Q: The target is a bacterial Pvc16 N-terminal domain-containing protein, with this sequence: MVDVISLLLVQLNQYLHQVDGNPLGTANPAVWGNIAQLDQTEIATELENQLVLTLVNIEEERTLKNGSTVTREPAGTVHYHNPALHLNLFLLFSANYRNYATALRRLTQVITFFQGKQTFTTANSPEISQSAAPITDFCLTMDLLSLSFEQVSYLWGSLGGKQLPFVLYRGRLVTIRDRRVLEGGGHIQEIEVTSRDATS

The starting minibinder is: GGEDEDEEEEEEERRKILQEMQKLLQEFQKSYLKASNAKEMEEAEDSFLEKVDEFMKKLGDDNQDVYAQFALQHVKLLARLLKLKNS

Co-folded model of the target and the binder:
């Protein structure tokens, strides 16, 4: 999870440097930080005039109740469905800038970046193989959330701070294992007792 | 003045502020949709952001809730405009 969030920041910062036309060695505009701790002087100084990414909530999503973990293919090969843990990561991008226009521009750039790339996988994120040992196959899908005024008030109230310009994304993280890699283990008789979520 | 008059004057001022915010967002939308290339889209955004900066400086720091509303509406509008330009 941390490696995937770090990868997200690496790719976002590459984009931000490109659109700003920044020279090599320019400090990254987007940083990982806890926006709820701006009352601490060291944190406030570190995060000043930065685009701050904060993980504000995690939900485990159970997508299959009584779903099959084994699927038979027409050719008689058995595939293991090891149910991946589906995590909903609530990722807050806060534009912590003194200048109002700079803050809104940074949010524009975040939205534009994710419009162009919503799904991050091991295959389309070569930086992960260079920055860490192979850890897992993953798929992260980034969806922009639209909040009601009540939800916005709840969010910033729970953070204990003055509301900043922000965008909130739901990152659906799935640990993906290639089922073909598991075929050599034989088959497991786990019988589905109900169909999927279809109403048929 | 009295508290009742101050409250009504504050509410009317808030309505005027929100109307000006909507005007700025509508001008941005119009300019952005007219843009025919990336440079013109950037110019539309720069012009909008300059106007936002001037507007917020006039309001002062006591209007952070207005800025928060403005940022939310800008995000929503921009998401729609980007879908239109990319569709």
């Amino acid at each position: 999870m941390v490696d995937v969030i770090s990868l997200l920041l690496v790719q976002l910062n590459q984009y931000l440097h490109q659109v700003d036309g920044n020279p090599l060695g320019t400090a990254n505009p987007a940083v990982w930080g806890n926006i709820a701790q701006l009352d601490q002087t060291e944190i406030a100084t570190e995060l000043e005039n930065q685009l701050v990414l904060t993980l504000v909530n995690i939900e485990e999503e159970r997508t299959l109740k009584n779903g099959s973990t084994v699927t038979r293919e027409p050719a008689g090969t058995v595939h293991y469905h090891n149910p991946a843990l589906h995590l909903n990561l609530f990722l807050l991008f806060s534009a912590n800038y003194r200048n109002y226009a700079t803050a809104l521009r940074r949010l524009t750039q975040v939205i534009t970046f994710f419009q162009g790339k919503q799904t991050f996988t091991t295959a389309n994120s070569p930086e992960i193989s260079q920055s860490a040992a192979p850890i897992t196959d993953f798929c992260l899908t980034m969806d922009l959330l639209s909040l009601s005024f009540e939800q916005v008030s709840y969010l910033w109230g729970s953070l204990g701070g003055k509301q900043l310009p922000f965008v909130l994304y739901r990152g659906r993280l799935v640990t993906i294992r290639d089922r073909r890699v598991l075929e050599g283990g034989g088959h497991i008789q786990e019988i589905e007792v109900t169909s999927r979520d279809a109403t048929s | 003045g009295g508290e009742d008059e101050d409250e009504e004057e504050e509410e009317e001022e808030r309505r005027k502020i929100l109307q000006e915010m909507q005007k700025l967002l509508q001008e941005f939308q119009k300019s952005y949709l007219k843009a025919s290339n990336a440079k013109e889209m950037e110019e539309a955004e720069d012009s909008f952001l300059e106007k936002v900066d001037e507007f917020m400086k006039k309001l002062g720091d006591d209007n952070q809730d207005v800025y928060a509303q403005f940022a939310l509406q800008h995000v929503k509008l921009l998401a729609r405009l980007l879908k239109l330009k990319n569709s």

A: All structures and outcomes discussed here are computed predictions, not experimental measurements.

Q: After V75F in the binder, does predicted binding go down?

A: Yes, sharply. The binder's V75, on helix 3, sits against target L107, I111 and V167. With phenylalanine, the binder cannot be placed reliably, which suggests that this hydrophobic patch has no room for the ring.

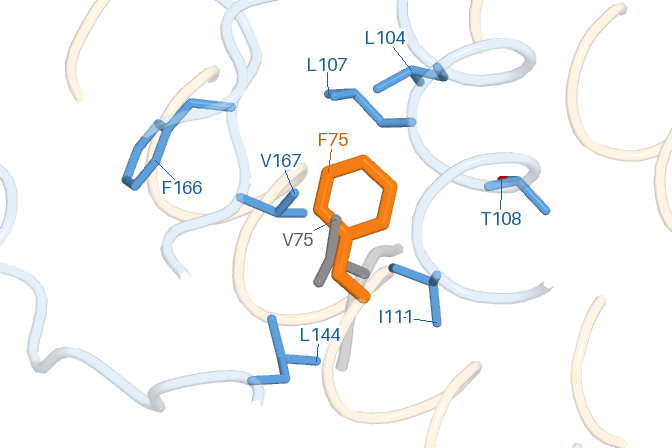
V75F near target L107, I111 and V167, with the old side chain gray, the new one orange and target residues blue. Each close-up shows one of several predicted models, with close polar atoms joined by dashes; a bond that most other predictions lack is treated as absent in the text.

Q: If M56S were made, would you expect a stronger or weaker binder?

A: Much weaker, by prediction. M56, on binder helix 2, rests against target Y100, and the variant has no trustworthy bound arrangement. Serine may be too short to cover that aromatic ring.

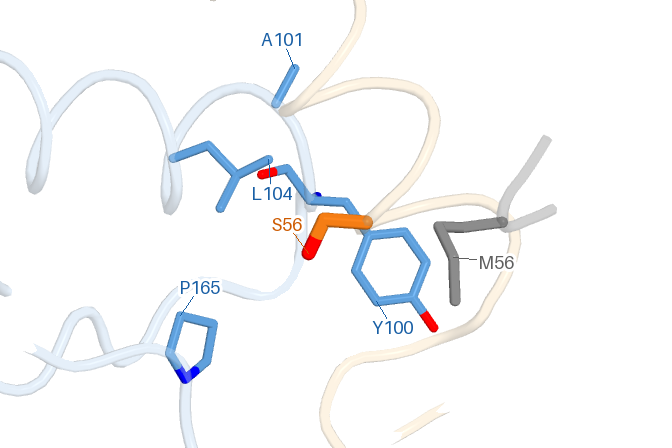
M56S, laid onto the earlier design's pose, near target Y100, A101, L104 and P165.

Q: Will the target be bound less tightly after M56H?

A: No, more tightly in the model, and this variant becomes the current lead. Histidine keeps the contact with target Y100, perhaps because one flat ring suits another. Binder V52 also reaches Y100, while D53 gains a hydrogen bond to target N99 and contact with A101. In exchange, binder L49 leaves target A101, and binder Y67 loses target L104 and its hydrogen bond to Y100's backbone.

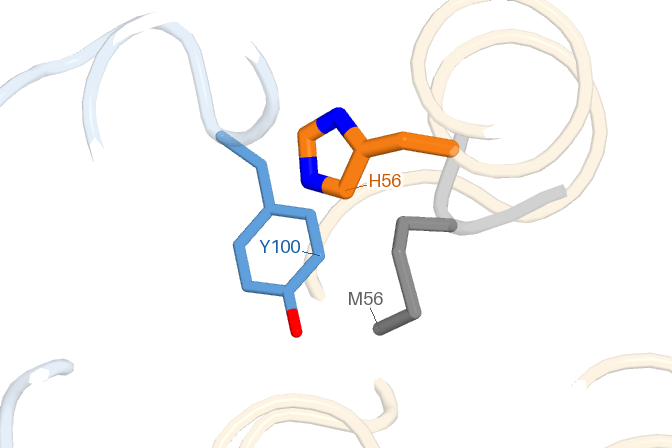
M56H beside target Y100.

Q: After D53E, does predicted binding drop?

A: Yes, it drops. Aspartate hydrogen-bonds to target N99 and lies against A101, whereas glutamate only grazes them. The charge is unchanged, so the extra length is the likely problem.

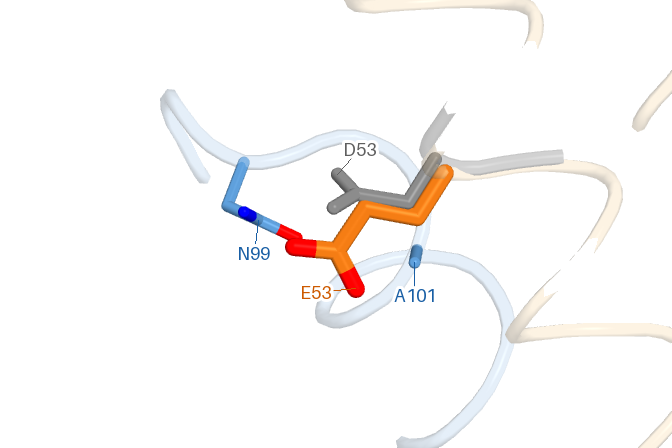
D53E beside target N99 and A101.

Q: Would you call the A71E variant stronger or weaker?

A: Far weaker, as modelled. Alanine touches target P165 and hydrogen-bonds through its backbone to Y100. Glutamate keeps P165 and bonds to target F166's backbone, while binder D53 loses target A101. Fitting a charge into these largely nonpolar surroundings probably costs more than the new bond returns.

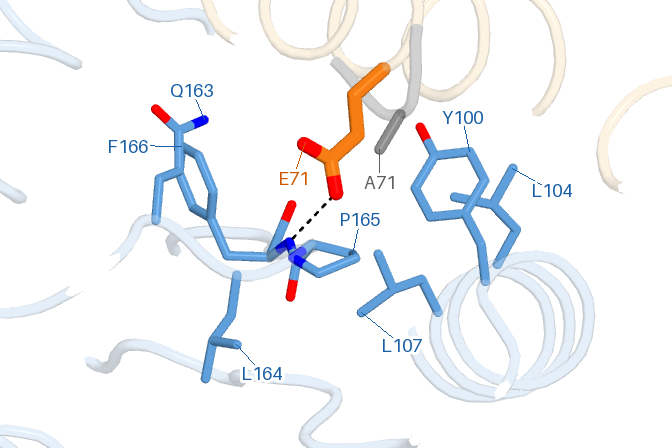
A71E among target Y100, P165 and F166.

Q: Will the target be held less tightly after L72F?

A: Yes, much less tightly in the prediction. Leucine nestles among target F149, V152 and F166. Phenylalanine meets L147 and V152 instead, and binder K76 loses its hydrogen bond to target L147's backbone. Both side chains are hydrophobic, so shape seems to matter.

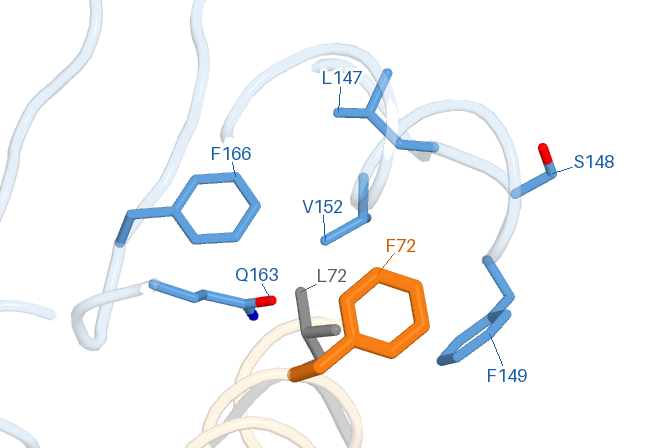
L72F near target L147, F149, V152 and F166.

Q: Does computed binding fall with L82I?

A: Yes, steeply. In the current lead, leucine only brushes target I111, T112 and Q115. Isoleucine settles against Q115, and binder A71 gains packing with target Y100. These contacts do not explain the loss.

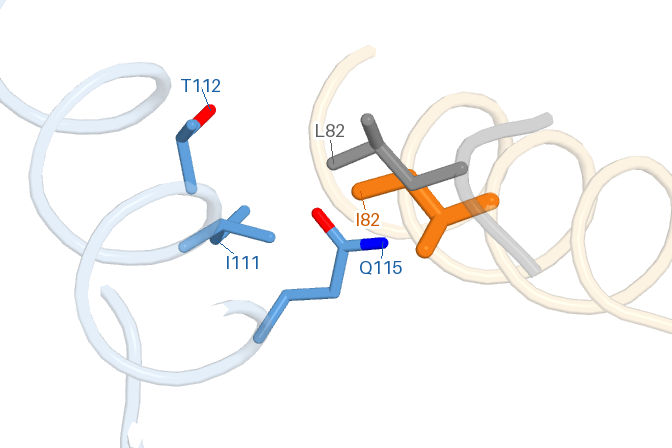
L82I near target I111, T112 and Q115.

Q: If H74Y were made, would the binder be stronger or weaker?

A: Stronger, by prediction, so H74Y joins M56H in the current lead. Histidine scarcely reaches target L104 and T108. Tyrosine lies against L104 and hydrogen-bonds to T108, its longer reach apparently serving both a nonpolar and a polar neighbour. Binder E45 gives up its own hydrogen bond to T108, and binder V52 gains target A101.

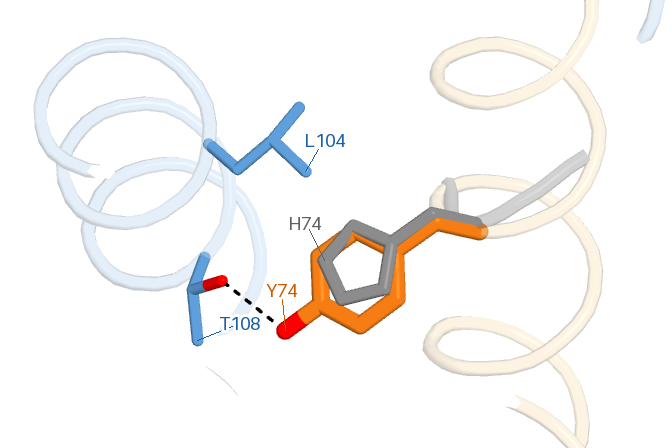
H74Y beside target L104 and T108.

Q: On this new lead, will D53E loosen binding?

A: Yes, predicted binding is looser again. This time glutamate keeps aspartate's hydrogen bond to target N99 and its contact with A101. However, binder E45 loses target T108, and binder A71 loses its backbone hydrogen bond to target Y100. Accommodating the longer side chain may disturb the fit elsewhere.

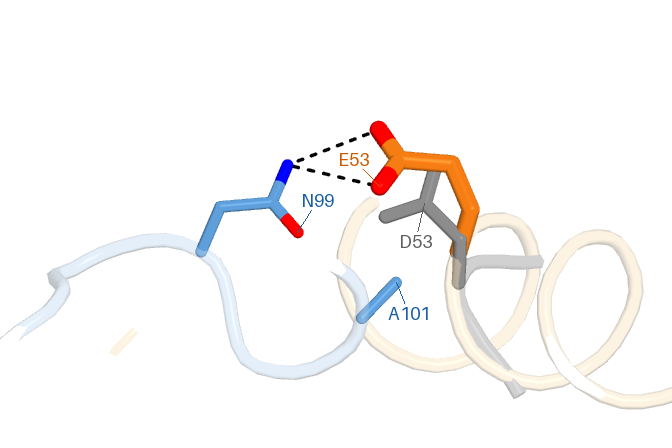
D53E with target N99 and A101.

Q: After Y67V, does predicted binding go down?

A: No, it stays about level, and the current lead is kept. Valine preserves both the packing and the hydrogen bond from its own backbone to target Y100, though binder V52 loses target A101. The ring at position 67 appears dispensable.

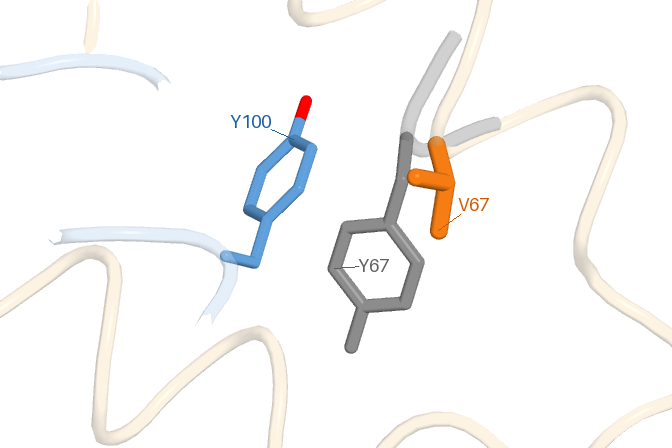
Y67V beside target Y100.

Q: Would E11A give a stronger or weaker binder?

A: Neither; the prediction is comparable, and the substitution is not carried forward. Position 11 is on binder helix 1, where neither residue makes lasting contact with the target.

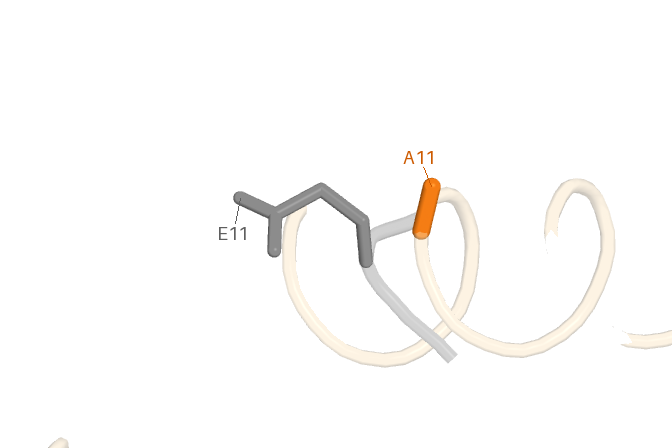
E11A, with no target residue near enough to draw.

Q: Will the target be bound less tightly after A71N?

A: Yes, less tightly in the model. Asparagine retains alanine's contact with target P165, touches F166 and hydrogen-bonds to its backbone. Binder A68 trades target Q163 for F149, and binder V75 gains target L144, but the binder's E45 and K76 lose their links to target T108 and L147. As with glutamate, a larger polar residue seems to unsettle this spot.

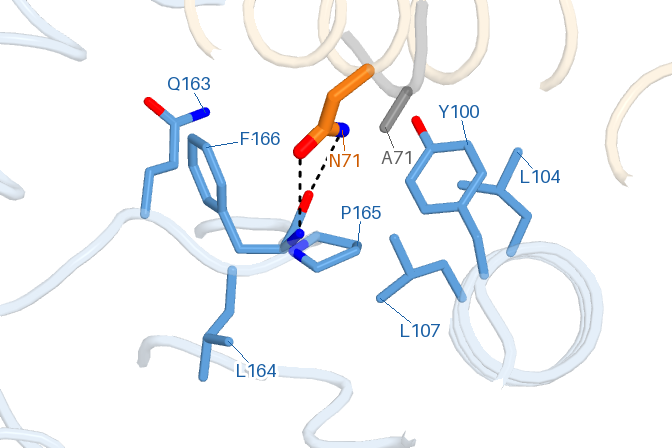
A71N among target Y100, Q163, P165 and F166.

Q: Does K76Q lower predicted binding?

A: No, it is roughly unchanged, and the current lead keeps lysine. Lysine hydrogen-bonds to target L147's backbone, while glutamine hardly meets that residue. The bond therefore seems to contribute little.

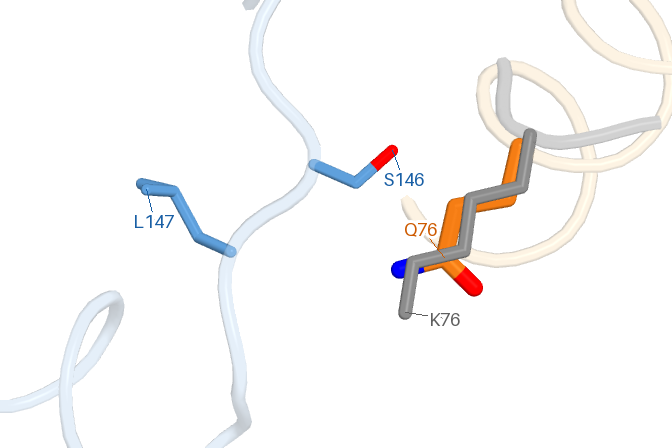
K76Q near target S146 and L147.

Q: With L72A, would you expect a stronger or weaker binder?

A: Weaker, as computed. Alanine gives up leucine's contacts with target F149, V152 and F166, probably leaving that hydrophobic patch unfilled. Binder F48 and V52 gain target L104, but around target Y100, binder F70 loses its packing, A71 loses its hydrogen bond and Y67's bonding rearranges.

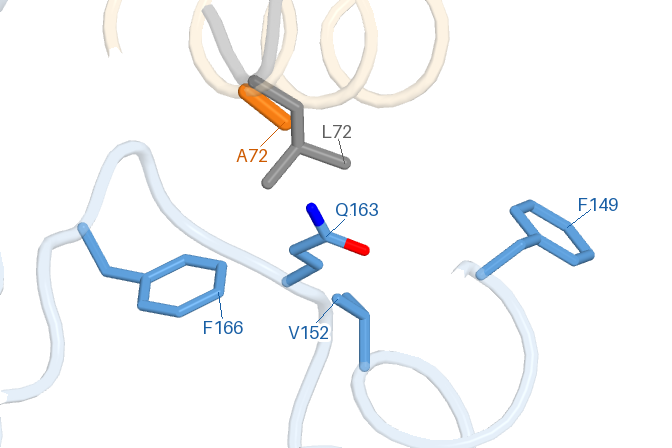
L72A near target F149, V152 and F166.

Q: Will the target be held less tightly after D46E?

A: Yes, less tightly, by prediction. Either acid on binder helix 2 forms a salt bridge with target R105. With glutamate, binder V52 gains target L104 while binder E45 loses target T108, hinting that a longer bridge shifts the helix.

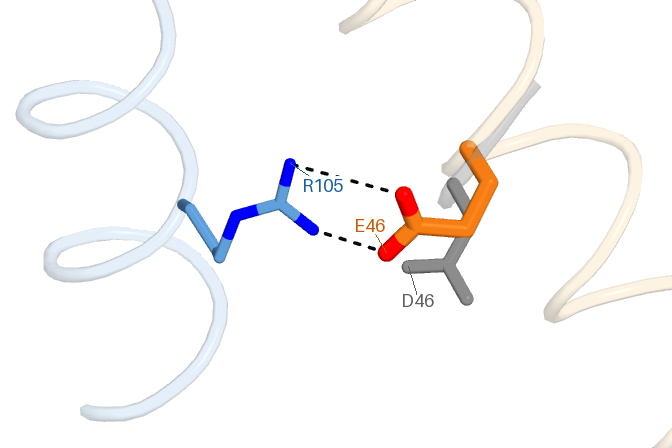
D46E beside target R105.

Q: After D53L, does modelled binding decline?

A: Yes, it declines. Leucine's side chain cannot make aspartate's hydrogen bond, and it only skims target N99 and A101. Again binder V52 gains target L104 and binder E45 loses target T108. Taken with D53E, this suggests that the position needs both short reach and polarity.

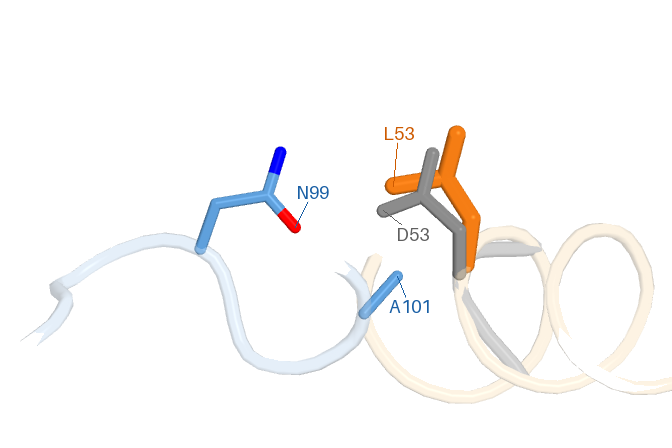
D53L beside target N99 and A101.

Q: Which design comes out best overall?

A: M56H+H74Y, which is predicted to bind far better than the start and has a confidently modelled interface. Its sequence is: GGEDEDEEEEEEERRKILQEMQKLLQEFQKSYLKASNAKEMEEAEDSFLEKVDEFHKKLGDDNQDVYAQFALQYVKLLARLLKLKNS

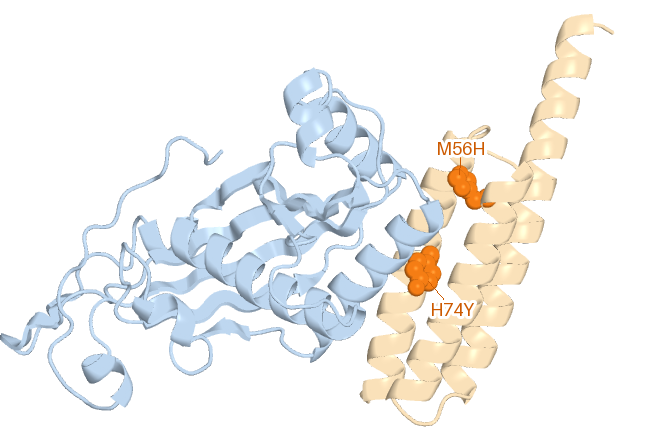
The final complex, with the target pale blue, the binder pale orange and the M56H+H74Y side chains as orange spheres.

Q: What does this target want from a binder?

A: The predictions favor binder helices 2 and 3 covering a hydrophobic surface, supported by a few polar contacts. Histidine at 56 suits target Y100, and tyrosine at 74 spans target L104 and T108. Leucine at 72 fits target F149, V152 and F166, valine at 75 fits I111 and V167, and a small alanine at 71 lies against P165. Leucine is favored over isoleucine at 82, near target I111 and Q115. Short aspartates at 46 and 53 pair with target R105 and N99, respectively.

In the binder, the predictions argue against phenylalanine at 72 or 75, serine at 56, alanine at 72, larger polar residues at 71, longer acids at 46 or 53, and leucine at 53. Positions 11, 67 and 76 tolerate the substitutions tried, with no expected gain.